Researcher: The target is the cold shock-like protein CspA, with this sequence: MSTGIVKWFNDSKGFGFIKPDDGSDDLFAHFSEIQPQGRTEFRSLQENQHVTFDVKRGPKGLQASNIKPA

The starting binder is an antibody Fv: VH: QVQLVQSGAEVKKPGASVKVSCKGSGYTFTINALHWVRQAPGQRLEWIGEIVPFKGKAKYNQKFKGRVTLTVDISASTAYMELSSLRSEDTAVYYCARLAMIDYEVGLDIWGQGTLVTVSS VL: DVVMTQSPLSLPVTPGEPASISCRSSQSLVMSGGYTSFNWYLQKPGQSPQLLIYGISNRFSGVPDRFSGSGSGTDFTLKISRVEAEDVGVYYCMQDSHSPPTFGQGTKVEIK

What is the site like?

Modeller: It combines exposed aromatic side chains, many on strands, with loops rich in lysine and aspartate. None of these binders has been made or assayed, so structures and outcomes alike are predictions. Numbering is sequential along each chain. Binder residues carry VH or VL, and all others belong to the target.

Researcher: The first trial pairs VH L99D with VL Y35I. Is it predicted to outperform the starting design?

Modeller: No, it underperforms, so the start remains the incumbent, our best design so far. VH Leu99 in CDR-H3 lies against Ser12 and Lys13, and VL Tyr35 in CDR-L1 against Phe15 and Phe17. The variant has no reliable pose. Burying a charge or losing an aromatic ring could each be responsible.

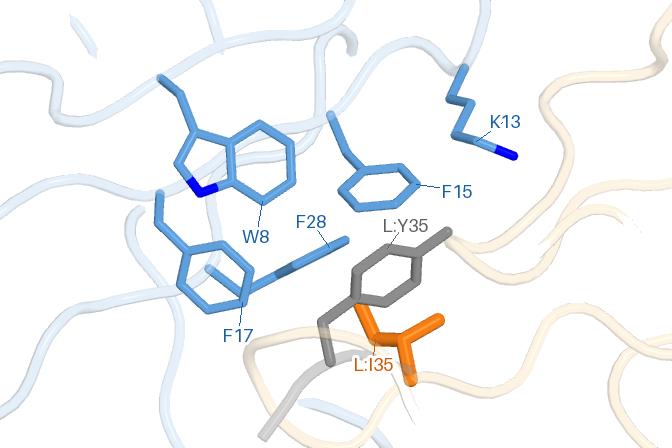
VL Y35I near target Phe15 and Phe17, with the old side chain gray, the new one orange and target residues blue. Each close-up shows one of several predicted models, with close polar atoms joined by dashes; the discussion ignores those that don't recur across predictions.

Researcher: In the model, does VH V106Y with VL S32L tighten or loosen the complex?

Modeller: It loosens the modelled complex. In the incumbent, VH Val106 in CDR-H3 touches Lys13, while VL Ser32 in CDR-L1 hydrogen-bonds to Lys7 and meets Phe17. Both replacements are bulkier, but the variant cannot be placed with confidence, so crowding is only a guess.

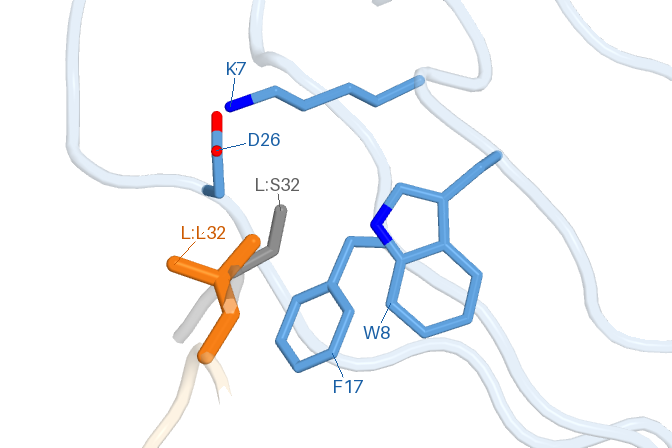
VL S32L near target Lys7, Trp8, Phe17 and Asp26.

Researcher: What is the expected outcome of VL S32A?

Modeller: Probably unchanged binding, and the incumbent stays. Alanine lacks the hydroxyl that bonds to Lys7 and only grazes Lys7, Trp8 and Phe17. That hydrogen bond seems to contribute little.

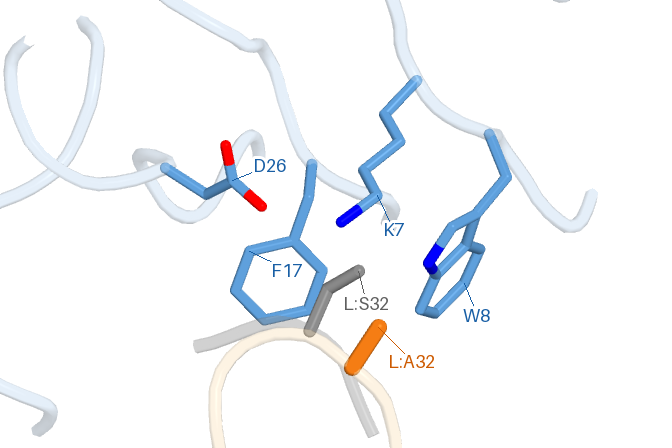
VL S32A near target Lys7, Trp8 and Phe17.

Researcher: VH A33D: good idea or bad idea for binding?

Modeller: Bad idea; predicted binding drops sharply. VH Ala33 in CDR-H1 sits against Ser12, and no dependable pose emerges with aspartate. A spot that suits a methyl group may offer a carboxylate neither room nor water.

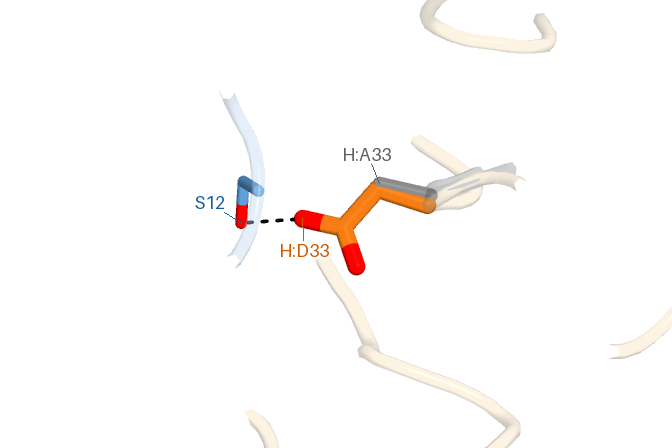
VH A33D beside target Ser12.

Researcher: Is VL Y35W predicted to outperform the incumbent?

Modeller: No, it is on par and is not kept. Tryptophan holds on to Phe15 and trades Phe17 for Lys13, while VL Ser32 loses its bond to Lys7. Either aromatic ring appears to serve here.

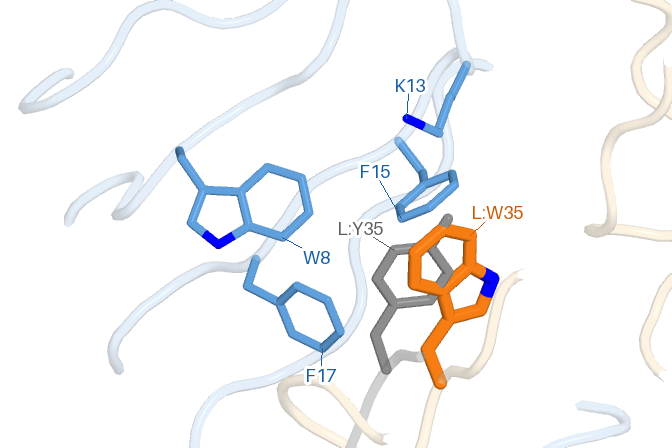
VL Y35W among target Lys13, Phe15 and Phe17.

Researcher: Does VH L99K with VL S32Y tighten or loosen the modelled complex?

Modeller: Neither, so the incumbent stands. VL Tyr32 rests on Phe17 and hydrogen-bonds to Asp26, whereas serine bonds to Lys7. VH Lys99 only brushes Ser12, giving up leucine's packing, and VH Val106 and VL Asp96 stop packing against Lys13. A gain may be cancelling a loss, but this trial cannot separate them.

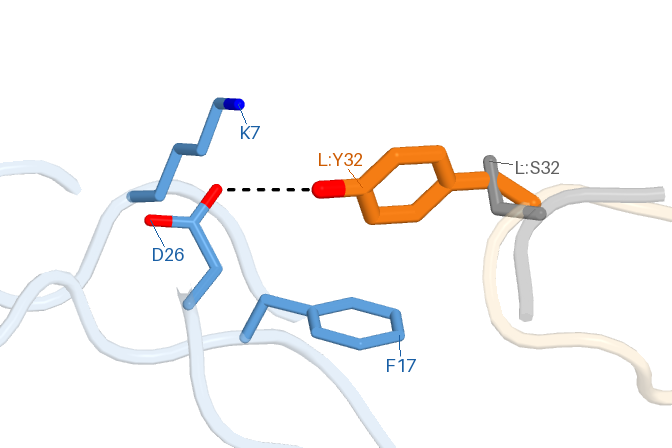
VL S32Y near target Lys7, Phe17 and Asp26, with the old binder laid onto the new pose.

Researcher: What should we expect from VH M101I?

Modeller: Probably improved binding, and this becomes the incumbent. Like methionine, isoleucine at this CDR-H3 position contacts Lys13 and Phe31. Nearby, VH Asp103 gains a backbone hydrogen bond to His30, although VL Ser32 loses its Lys7 bond and VL Tyr35 leaves Phe17. The stiffer, branched side chain may settle the loop against the target.

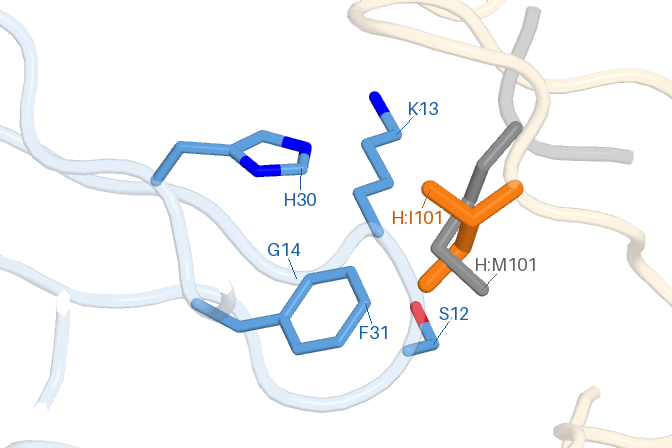
VH M101I near target Lys13, His30 and Phe31.

Researcher: VH I101L with VL Y35W: good idea or bad?

Modeller: Bad idea; computed binding falls. Leucine moves from Lys13 and Phe31 to Phe15, Phe28 and His30, and the pose shifts. Tryptophan keeps Phe15 but replaces tyrosine's hydrogen bond to Lys13 with packing. VH Asp103 and VH Tyr104 lose their His30 contacts, and VH Leu99 loses Ser12. The earlier neutral result for tryptophan casts suspicion on leucine, though that came in a different background.

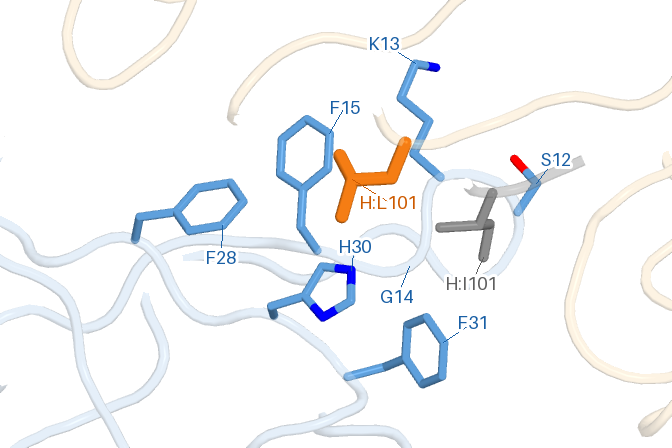
VH I101L among target Lys13, Phe15, Phe28, His30 and Phe31.

Researcher: Does VH Y104W beat the incumbent in predicted binding?

Modeller: No, it underperforms. Tryptophan keeps this CDR-H3 position's contacts with Phe28, His30, Pro59 and Lys60 and adds Gln63. Other contacts appear too, including a salt bridge from VH Lys57 to Asp11. However, VH Ile101 loses Phe31, VH Asp103 loses its His30 bond, and VL Asp96 no longer packs against Lys13. The larger ring may disturb the loop's fit more than the additions repay.

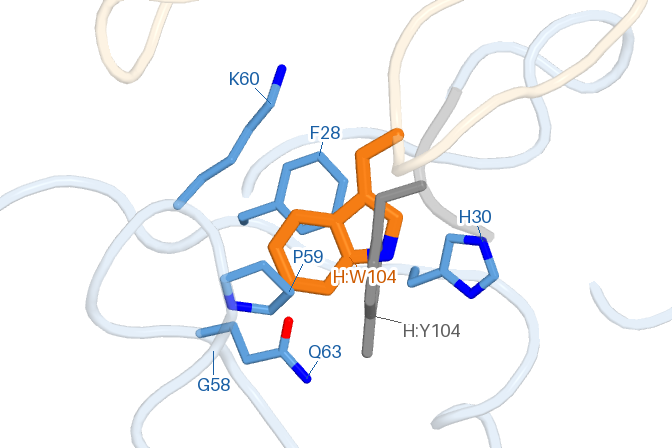
VH Y104W among target Phe28, His30, Pro59, Lys60 and Gln63.

Researcher: In the model, does VH I31R with VL G33K tighten or loosen the complex?

Modeller: It tightens the modelled complex, and both substitutions carry forward. In CDR-L1, VL Gly33 hardly reaches Phe17, whereas lysine lies against Phe17 and Asp26 and forms a salt bridge with Asp25. In CDR-H1, VH Ile31 skims Phe42, and arginine merely skims Glu41 and Phe42. VH Lys55 also gains a hydrogen bond to Ser44. The contacts point toward the new lysine, but neither substitution is assessed alone.

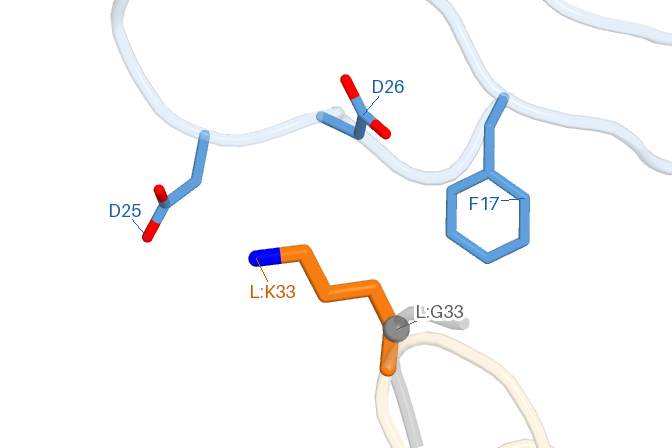
VL G33K near target Phe17, Asp25 and Asp26.

Researcher: What is the expected outcome of VH A33L with VH I101N?

Modeller: Probably greatly diminished binding. There is no trustworthy pose to inspect. Leucine may crowd Ser12 where alanine fits, and polar asparagine may poorly replace isoleucine against Lys13 and Phe31.

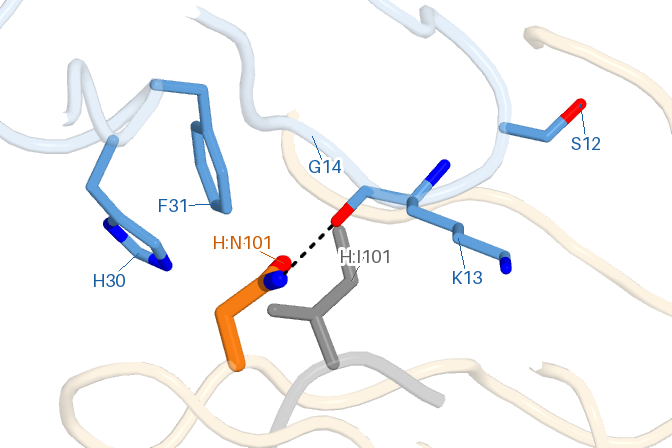
VH I101N near target Lys13, His30 and Phe31.

Researcher: VH F54Y: good idea or bad?

Modeller: Neither, really. Predicted binding holds steady, and phenylalanine stays. Both rings at this CDR-H2 position lean on Phe42, and the added hydroxyl finds no evident partner.

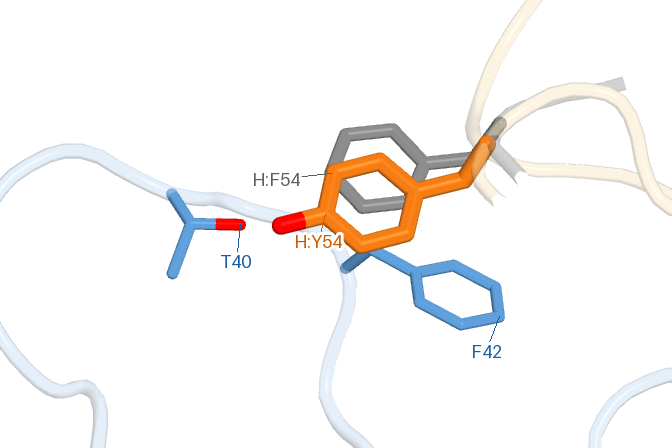
VH F54Y beside target Thr40 and Phe42.

Researcher: Is VH E105F predicted to outperform the incumbent?

Modeller: No, it does worse. VH Glu105 in CDR-H3 forms a salt bridge with Lys60, while phenylalanine makes no lasting target contact. VH Tyr104 also loses a contact with Gln63, and VL Tyr35 its hydrogen bond to Lys13. Removing the charge pair is a likely cause.

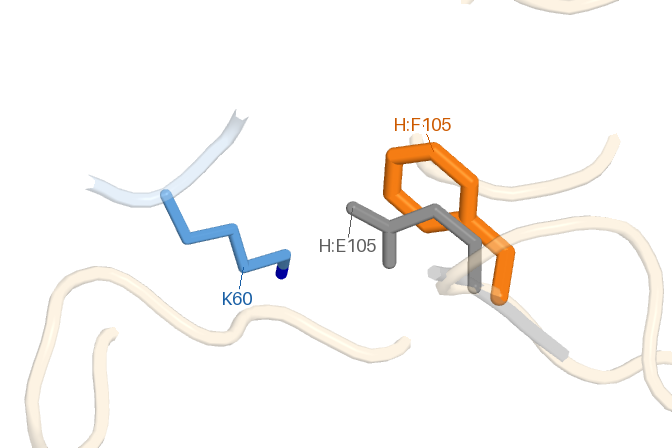
VH E105F beside target Lys60.

Researcher: Does VH I101V with VL K33W tighten or loosen the modelled complex?

Modeller: It loosens it. The shorter valine keeps Phe31 but loses Lys13. Tryptophan lies against Trp8, Phe15 and Phe17, giving up lysine's contact with Asp26 and salt bridge with Asp25. Either loss could matter, and the added aromatic packing apparently does not compensate.

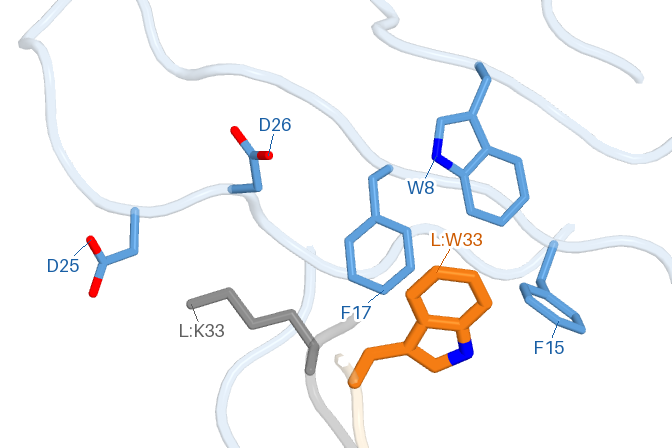
VL K33W among target Trp8, Phe15, Phe17, Asp25 and Asp26.

Researcher: What should we expect from VL S32Y alone?

Modeller: Probably improved binding, making it the new incumbent. Serine by now makes only glancing contact with Phe17. Tyrosine packs against Phe17 and Asp26 and hydrogen-bonds to Asp26, which suits a patch where aromatic and acidic residues meet. VH L99K may have masked this benefit earlier, although the background has also changed.

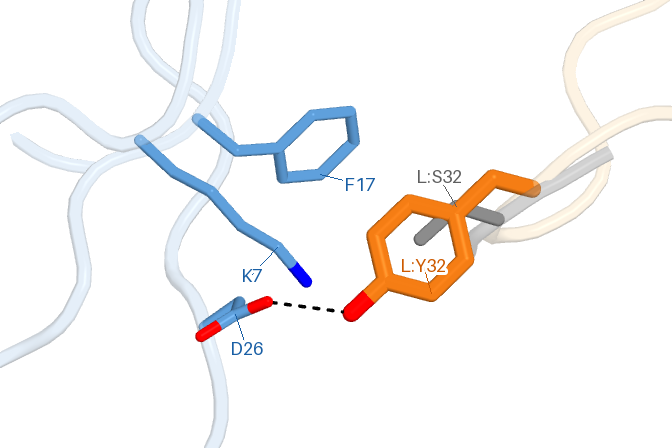
VL S32Y near target Lys7, Phe17 and Asp26.

Researcher: Which design is best overall?

Modeller: This one, carrying VH I31R, VH M101I, VL S32Y and VL G33K: VH: QVQLVQSGAEVKKPGASVKVSCKGSGYTFTRNALHWVRQAPGQRLEWIGEIVPFKGKAKYNQKFKGRVTLTVDISASTAYMELSSLRSEDTAVYYCARLAIIDYEVGLDIWGQGTLVTVSS VL: DVVMTQSPLSLPVTPGEPASISCRSSQSLVMYKGYTSFNWYLQKPGQSPQLLIYGISNRFSGVPDRFSGSGSGTDFTLKISRVEAEDVGVYYCMQDSHSPPTFGQGTKVEIK

Its predicted binding is far better than the starting design's, and the interface is modelled with moderate confidence.

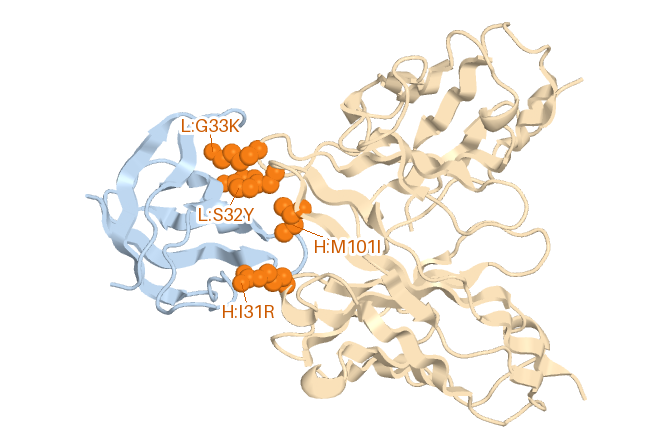
The whole final complex, with the target pale blue, the binder pale orange and side chains that differ from the start as orange spheres.

Researcher: What does this target want from a binder?

Modeller: The predictions favor a closely fitted CDR-H3, with isoleucine at VH 101 against Lys13 and Phe31, tyrosine at VH 104 against Phe28, His30 and Pro59, and glutamate at VH 105 paired with Lys60. They also seem to favor keeping the backbone bond between VH Asp103 and His30.

In CDR-L1, they favor tyrosine at VL 32, spanning Phe17 and Asp26, and probably an aromatic ring at VL 35 against Phe15. VL Lys33 is supported only jointly with VH Arg31, and in the final model it keeps Phe17 without the Asp25 salt bridge.

Around Ser12, they favor leaving VH Ala33 small and, less certainly, VH Leu99 hydrophobic. They argue against aspartate at VH 33, tryptophan at VH 104 and phenylalanine at VH 105. Leucine, valine and asparagine at VH 101 also look unpromising, though each appears only alongside another substitution.